# Designing a minibinder against a HicB family protein

How can a small protein grip a surface that mixes exposed backbone, hydrophobic side chains and negative charge? This site on a bacterial HicB family protein sets a glycine-containing loop beside a helix bearing tryptophan, isoleucine and several acids, and a binder must compensate for the water it displaces from the polar groups. All effects on binding described here are estimated from computed structures, and neither has been tested experimentally.

Target sequence: MKTSDRYLKIVEWSEEDQCYVGTCPGLMLGGIHGDEEAKVYRELCQVVEEWIDIYEQDGEPLPEATAGREYSGKFVVRVGQDLHKALAIGAMRHGESLNEHCVHLLREERARYGENKRAQRISGRARPSRKR

Starting minibinder, 93 residues: MSRGKSAAELADEFFELDSSRREILVRRLRRAFDPEFAEAVGEEIAARLARDPRKRLPRSRRRAADDDLVEVLPGRASPEQVARLERLGFRVR

The predicted pose of the binder on its target:
């Protein structure tokens, strides 16, 4: 397993730039772009290796690994007083805990995001999907 | 002395690079083994951007290397740092 395997590599289509863009969050600055997804991925892998070499040459510690990271399922969000109150009232209305209510809402938004991304790929021009 | 790449030639190559490779070049230039050469490259790139700002990569949402290029690293480079700059096409004296 190479050191570079520890870092997420993302290649995705950019509507703004009308090309594929490859990035490696947390490790690499900037991106690699091009018209062919597979070529962008190969070049991304090469540039990630160059970034790792730079960290070693500069005597800097590598950033924390981003691939295969374990997630506890716990985190803290500071939502402000107004949203906190709205979420607490919403939880009471649904007969569930604040945590259960928040998880439900987050799961709904994640599903909506996934549907919007698939629609973007099929239609070539995405529209935000909002449920009323 | 054999002729390596000049500051102008390296600036030409800089503008052909993707934004991440521009960031790599800036970082290596900041660690440059020859501060005068690194400054000459930075000055050449800055001058070209001043004449034509469209040479920046317009889609880079991360700070582009071309916006931050002109820092020159102090001190003398090790032989390994020299070899690395030469692989990037810098002329190191």
């Amino acid at each position: 397993m190479k050191t570079s395997d520890r870092y997420l590599k993302i290649v995705e289509w950019s509507e703004e730039d009308q090309c594929y863009v490859g990035t490696c969050p947390g490790l690499m600055l900037g991106g690699i772009h091009g018209d062919e997804e597979a070529k962008v991925y190969r070049e991304l892998c090469q540039v990630v290796e160059e970034w790792i070499d730079i960290y070693e040459q500069d005597g800097e510690p590598l950033p924390e690994a981003t691939a295969g990271r374990e997630y506890s399922g716990k985190f803290v969000v500071r939502v402000g007083q107004d949203l906190h109150k709205a979420l607490a009232i919403g939880a009471m209305r649904h007969g569930e805990s604040l945590n259960e209510h928040c998880v439900h809402l987050l799961r709904e938004e994640r599903a909506r995001y996934g549907e919007n991304k698939r629609a973007q790929r099929i239609s070539g021009r995405a529209r935000p999907s909002r449920k009323r | 002395m054999s002729r390596g790449k000049s500051a102008a030639e390296l600036a030409d190559e800089f503008f052909e690079l993707d934004s991440s490779r521009r960031e790599i070049l800036v970082r290596r230039l900041r660690r440059a083994f020859d501060p005068e050469f690194a400054e000459a490259v930075g000055e050449e790139i800055a001058a070209r951007l001043a004449r034509d700002p469209r040479k920046r990569l317009p889609r880079s949402r991360r700070r582009a290397a071309d916006d931050d290029l002109v820092e020159v690293l102090p001190g003398r480079a090790s032989p390994e740092q020299v070899a690395r700059l030469e692989r990037l096409g810098f002329r190191v004296r």

Each candidate carries substitutions in the binder and is compared with the baseline, the best design so far.

(1) What happens on changing serine 20 to leucine and arginine 62 to methionine? Ser20, in the binder's second helix, hydrogen-bonds to target Trp51 and the backbone of Leu29 and Gly31, while loop residue Arg62 has no lasting contact. Predicted binding is weaker, and no reliable binding arrangement emerges. Crowding at position 20 is plausible, but this pair cannot separate the two effects.

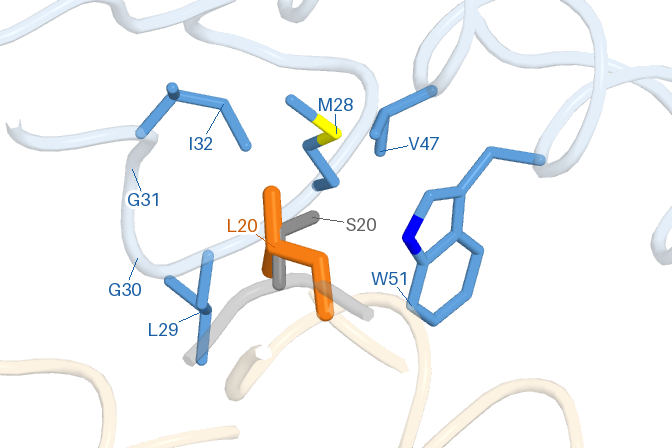
Serine 20 to leucine, with the old side chain gray, the new one orange, and target residues including Leu29, Gly31 and Trp51 blue. The close-ups each come from a single predicted structure, whose polar contacts are dashed; the text follows the consensus of the predictions, so the two can differ.

(2) How does the design respond to arginine 21 to methionine with isoleucine 24 to lysine? In the same helix, Arg21 touches target Val47, and Ile24 lies against Glu50, Trp51 and Ile54. The candidate ranks lower, and its placement is uncertain. Burying a charge against hydrophobic residues may be costly, though losing Arg21 could also matter.

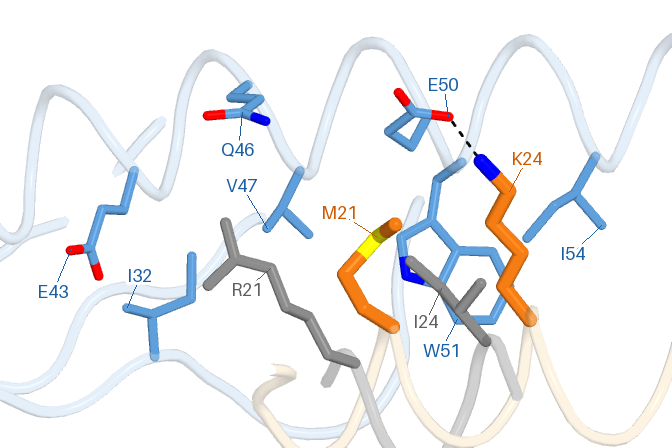
Isoleucine 24 to lysine and arginine 21 to methionine, near target Val47, Glu50, Trp51 and Ile54.

(3) What about proline 58 to leucine, in a loop, and proline 74 to arginine, in the fourth helix? Neither proline consistently touches the target. The pair is expected to help and becomes the baseline. Leu58 meets target Asp17, while Arg74 makes no regular contact. The binder shifts: its Glu23 gains hydrogen bonds to the backbone of target Leu29 and Gly30, its Leu88 reaches Leu29, and its Ser20 loses the bond to Leu29. Either substitution might drive this reseating.

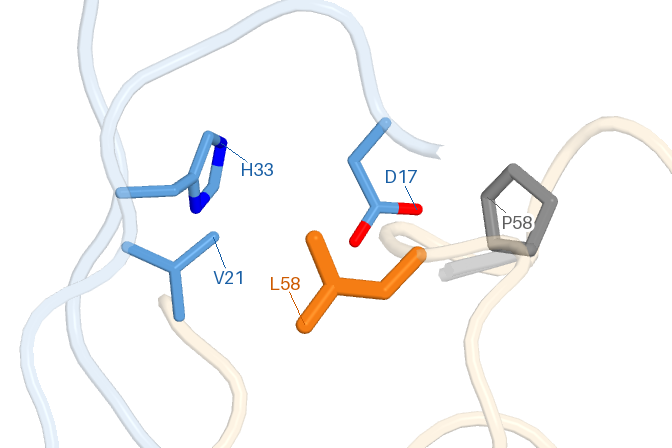
Proline 58 to leucine, near target Asp17, Val21 and His33.

(4) What does aspartate 18 to isoleucine do? This loop aspartate touches target Ile32 and hydrogen-bonds to His33, but sits near the like charge of Glu43. Predicted affinity is far lower, with no convincing bound position. A small polar residue may be worth more here than relief from charge repulsion.

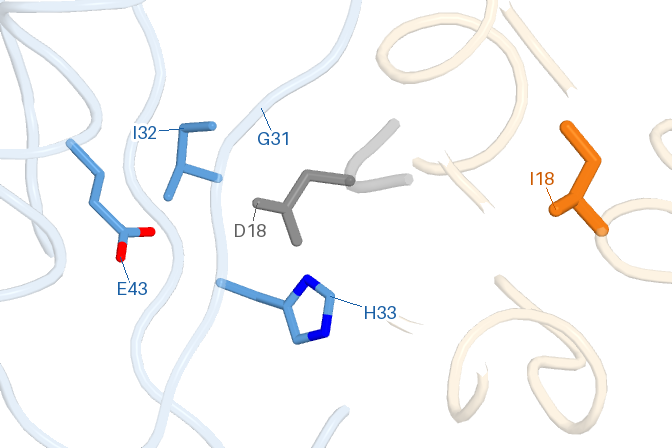
Aspartate 18 to isoleucine, overlaid on the earlier design's pose, near target Ile32, His33 and Glu43.

(5) Does arginine 93 to lysine make a difference? This terminal residue has no regular target partner. Predicted binding is essentially unchanged, so the baseline stays. Lysine keeps the charge and likewise finds no partner, although binder Arg62 gains a hydrogen bond to the backbone of target Leu29.

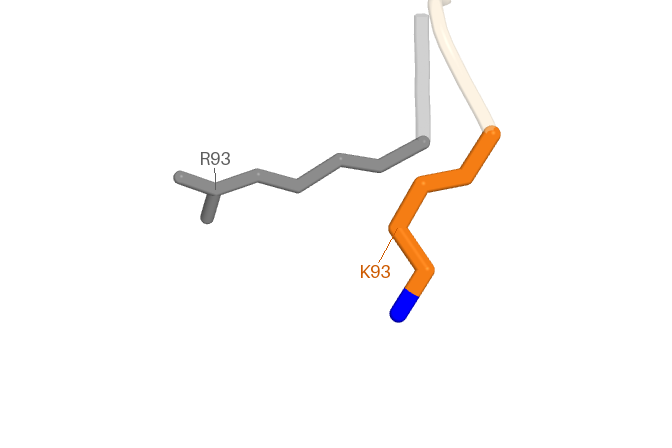
Arginine 93 to lysine, with no target residue close enough to draw.

(6) How does serine 20 to leucine fare alone? The serine rests against target Met28, Gly30 and Gly31, bonding to the Gly31 backbone and to Trp51. The substitution is expected to hurt greatly, and the binder has no dependable placement. Leucine lacks the hydroxyl and is probably too bulky for this close approach.

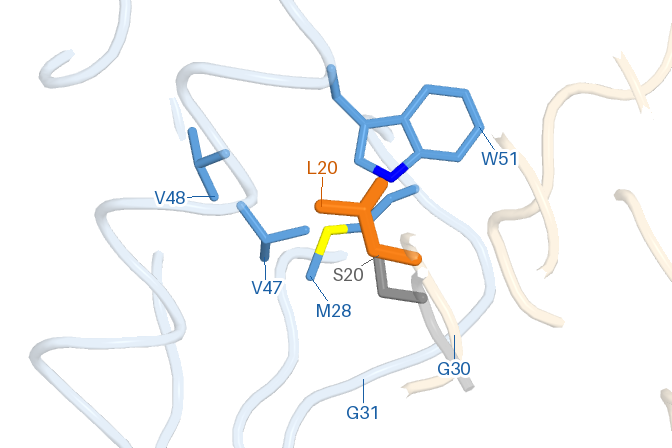
Serine 20 to leucine, overlaid on the earlier design's pose, near target Met28, Gly30, Gly31 and Trp51.

(7) What follows from arginine 27 to glutamate with leucine 58 to methionine? Arg27, on the second helix, touches target Trp51 and Ile54 and forms salt bridges with Asp58 and Glu60, while binder Leu58 touches target Asp17. Predicted binding is much weaker, and the complex is poorly defined. Repulsion between acids is the likely cause, although the methionine's share is unknown.

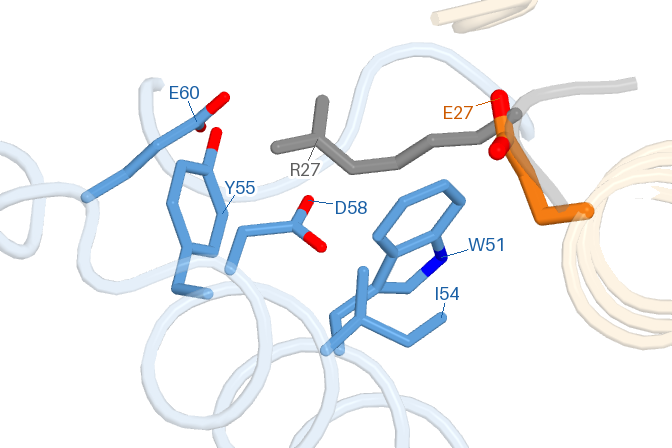
Arginine 27 to glutamate, near target Trp51, Ile54, Asp58 and Glu60.

(8) And aspartate 18 to leucine? The residue replaced is again the partner of target Ile32 and His33. This candidate ranks far lower and cannot be placed with confidence. Two hydrophobic shapes now behave alike, suggesting a need for aspartate's polarity, perhaps partly to stabilize the start of the second helix.

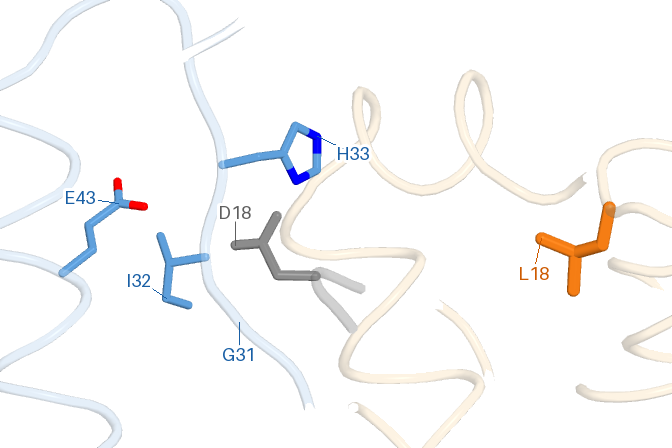
Aspartate 18 to leucine, overlaid on the earlier design's pose, near target Ile32, His33 and Glu43.

(9) What comes of glutamate 23 to asparagine with arginine 28 to glutamate? On the second helix, Glu23 bonds to the backbone of target Leu29 and Gly30 and touches Trp51. Binder Arg28 touches target Ile54, hydrogen-bonds to Gln57 and pairs with Asp58. Predicted affinity is much lower, with no trustworthy arrangement. Asparagine may be too short, and the new glutamate may repel Asp58; either could be responsible.

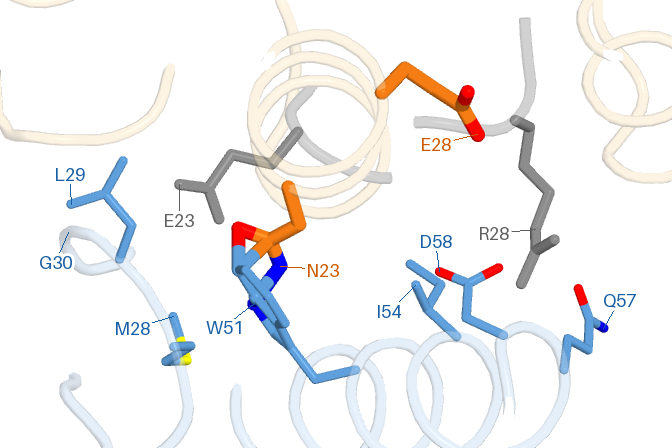
Glutamate 23 to asparagine and arginine 28 to glutamate, near target Leu29, Trp51, Gln57 and Asp58.

(10) How does arginine 91 to tryptophan compare? This loop arginine only grazes target Glu60 and Pro61. The candidate ranks about level and is not kept. Tryptophan finds no stable contact, and the binder shifts. Its Ser20 bonds to the target's Leu29 backbone in place of Glu23, while its Asp18 loses both the His33 bond and its proximity to Glu43. These changes may cancel.

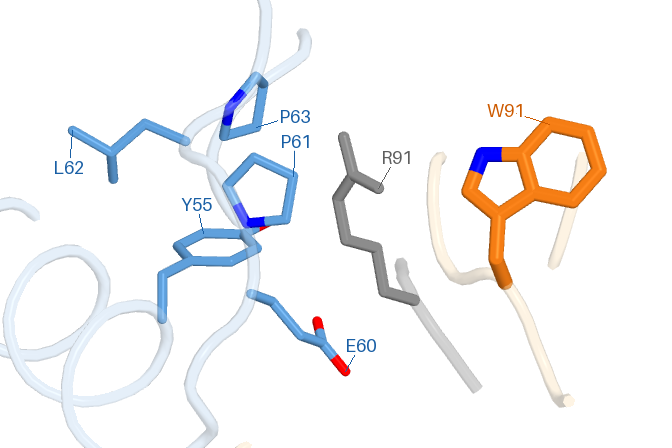
Arginine 91 to tryptophan, near target Tyr55, Glu60 and Pro61.

(11) What is the effect of arginine 31 to lysine? This second-helix arginine forms salt bridges with target Asp58 and Glu60. Predicted affinity is about the same, and the baseline stands. Lysine bridges only to Asp58, and binder Asp18 loses its bond to target His33. A positive charge near Asp58 seems sufficient here.

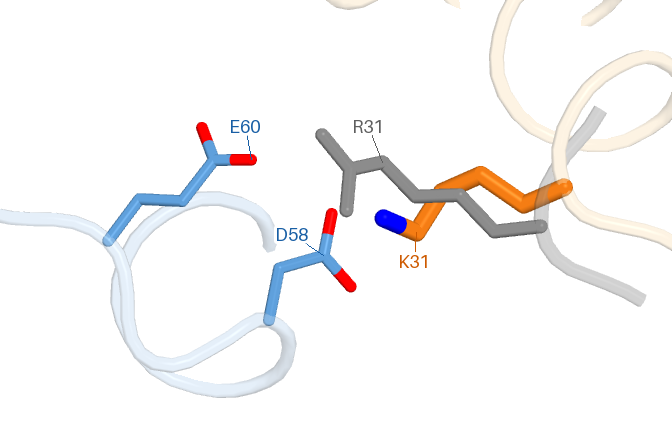
Arginine 31 to lysine, near target Asp58 and Glu60.

(12) Where do arginine 28 to threonine and leucine 57 to glutamine lead? Arg28 engages target Ile54, Gln57 and Asp58, and loop residue Leu57 leans on target His33. The pair is expected to hurt. Neither replacement keeps a steady contact, so lost charge pairing, lost packing or both may explain the result.

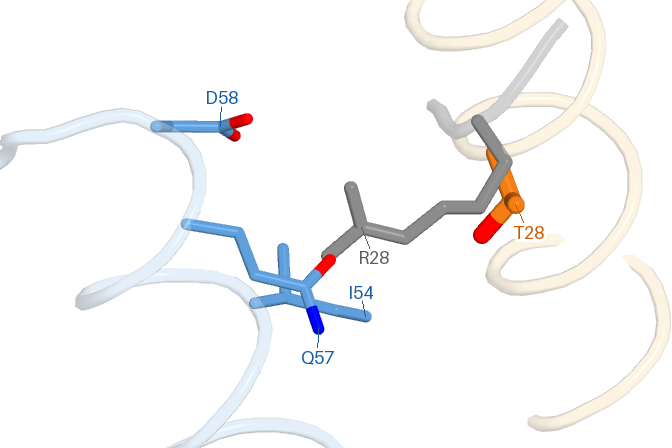
Arginine 28 to threonine, near target Ile54, Gln57 and Asp58.

(13) What if serine 20 to leucine comes with arginine 91 to leucine? Ser20 bonds to target Gly31 and Trp51, whereas Arg91 just brushes Glu60 and Pro61. Predicted binding is far weaker, with no clear bound arrangement. This resembles Leu20 alone, which is probably enough to explain it.

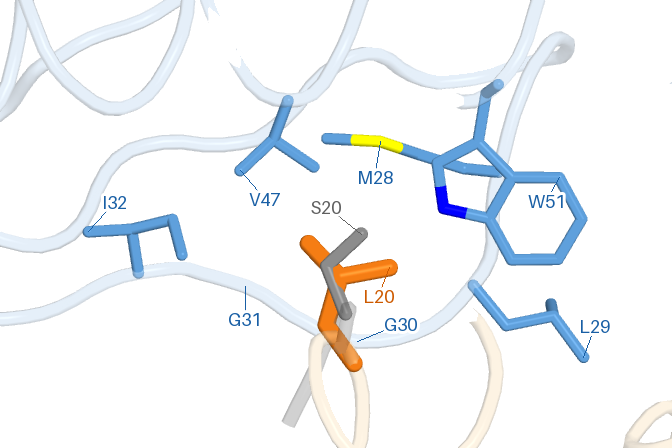
Serine 20 to leucine, near target Met28, Gly30, Gly31 and Trp51.

(14) How do serine 19 to tyrosine and leucine 58 to arginine fare? Ser19 begins the second helix and hydrogen-bonds to the backbone of target Gly31, while Leu58 touches target Asp17. The candidate ranks lower, and its position is unresolved. A bulky ring might disrupt the backbone pairing, but the arginine may contribute too.

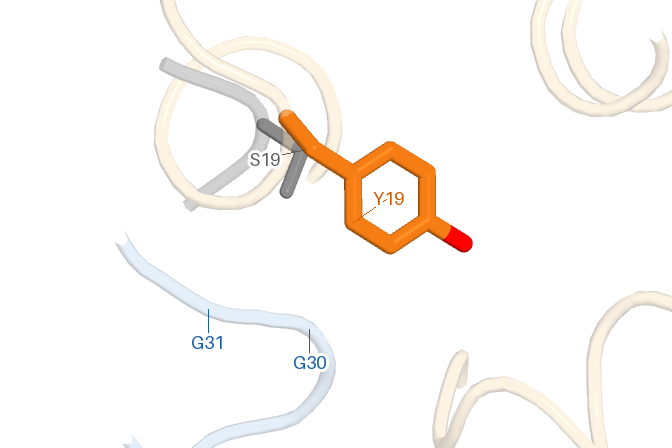
Serine 19 to tyrosine, near target Gly30 and Gly31.

(15) What about valine 72 to leucine with leucine 88 to methionine? Val72, in the fourth helix, has no consistent target contact, and Leu88, in the fifth, touches target Leu29. Predicted affinity is higher, and both substitutions join the baseline. Met88 still touches Leu29, Leu72 gains no partner, and binder Asp18 loses its bond to target His33. These contacts do not explain the gain.

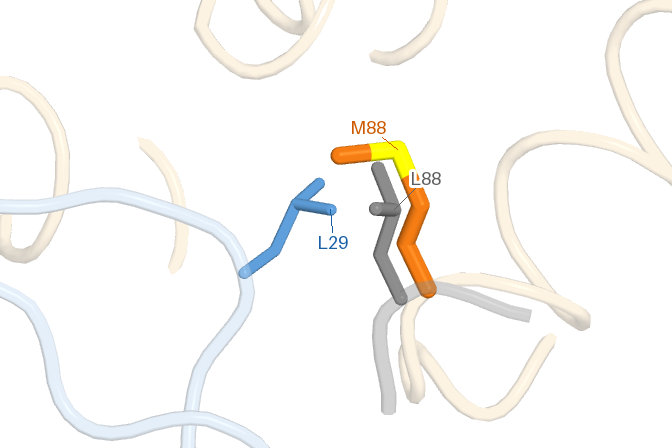
Leucine 88 to methionine, beside target Leu29.

(16) What does glutamate 23 to phenylalanine do? The glutamate bonds to the backbone of target Leu29 and Gly30 and lies against Leu29 and Trp51. Predicted binding is far stronger, making this the baseline. Phe23 gives up those bonds and nestles against Leu29, Gly30 and Trp51. Binder Asp18 and Ser20 regain their bonds to target His33 and Leu29, respectively, although Ser20 and Arg27 lose some packing. An aromatic ring probably suits this largely hydrophobic patch better than a charge does.

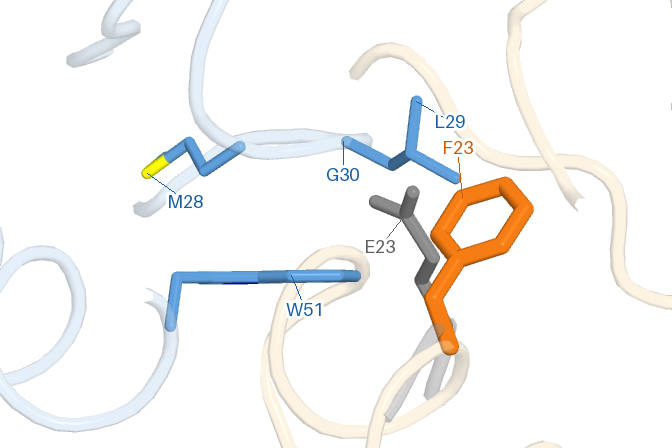
Glutamate 23 to phenylalanine, near target Leu29, Gly30 and Trp51.

(17) How does phenylalanine 23 to leucine compare? The ring covers target Leu29, Gly30 and Trp51. The substitution is expected to hurt considerably. Leucine retains Leu29 and Trp51 but misses Gly30. Binder Arg63 also loses Gly30 and Asp18 loses its His33 bond, while Ser20 regains target Met28. Hydrophobicity alone appears insufficient, and the ring's reach and flat face probably matter.

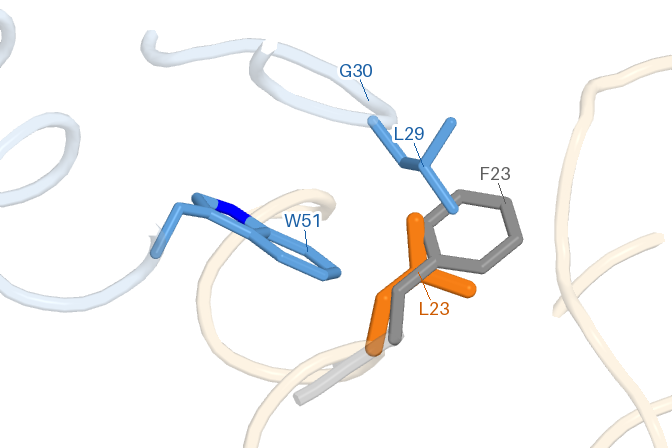
Phenylalanine 23 to leucine, near target Leu29, Gly30 and Trp51.

(18) What happens with serine 20 to tryptophan? The serine sits against target Gly30 and Gly31, bonding to Trp51 and the backbone of Leu29 and Gly31. The candidate ranks far lower, without a reliable placement. Like leucine, tryptophan probably overfills the space and cannot reproduce the hydroxyl's bonds.

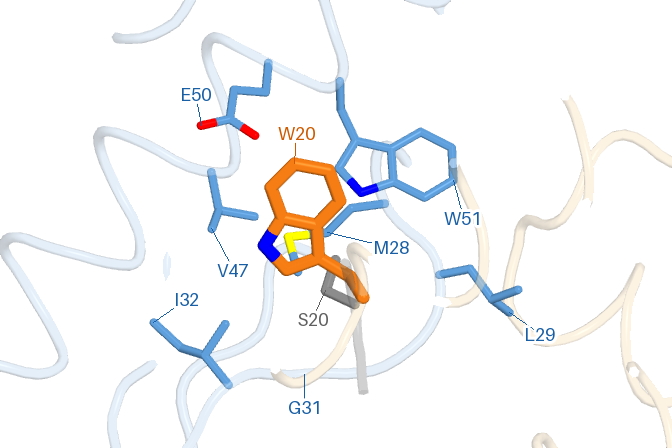
Serine 20 to tryptophan, near target Leu29, Gly31, Val47 and Trp51.

The best design overall is candidate 16, which ranks far higher than the start and has a confidently predicted interface. It carries glutamate 23 to phenylalanine, proline 58 to leucine, valine 72 to leucine, proline 74 to arginine and leucine 88 to methionine.

Final sequence: MSRGKSAAELADEFFELDSSRRFILVRRLRRAFDPEFAEAVGEEIAARLARDPRKRLLRSRRRAADDDLVELLRGRASPEQVARLERMGFRVR

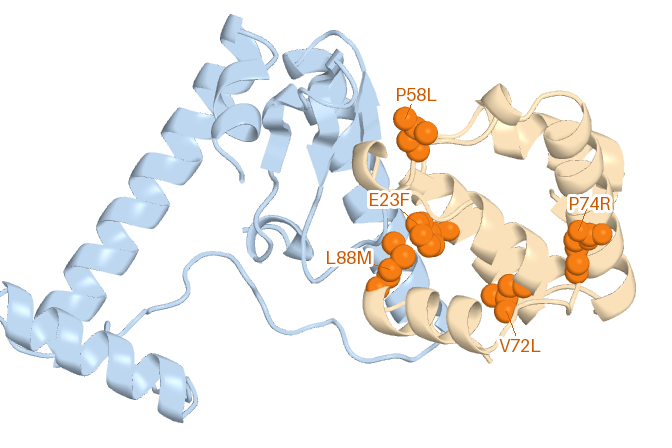
The whole final complex, with the target pale blue, the binder pale orange and side chains that differ from the start as orange spheres.

What does this target want from a binder? The predictions favor an interface centered on the binder's second helix. It begins with small polar residues: Asp18, just before the helix, beside target His33; Ser19 paired with the Gly31 backbone; and Ser20 bonding to that target loop and Trp51. Next come an aromatic ring at binder position 23, covering target Leu29, Gly30 and Trp51, and hydrophobic Ile24 against Trp51 and Ile54. Positive side chains at binder positions 27 and 31 then meet the acidic patch of target Asp58 and Glu60, with lysine tolerated at 31.

The predictions argue against bulk at position 20, aliphatic replacements at 18 and trading the ring at 23 for leucine. Lysine at 24 and acids at 27 or 28 also look unfavorable, although that evidence comes only from paired substitutions.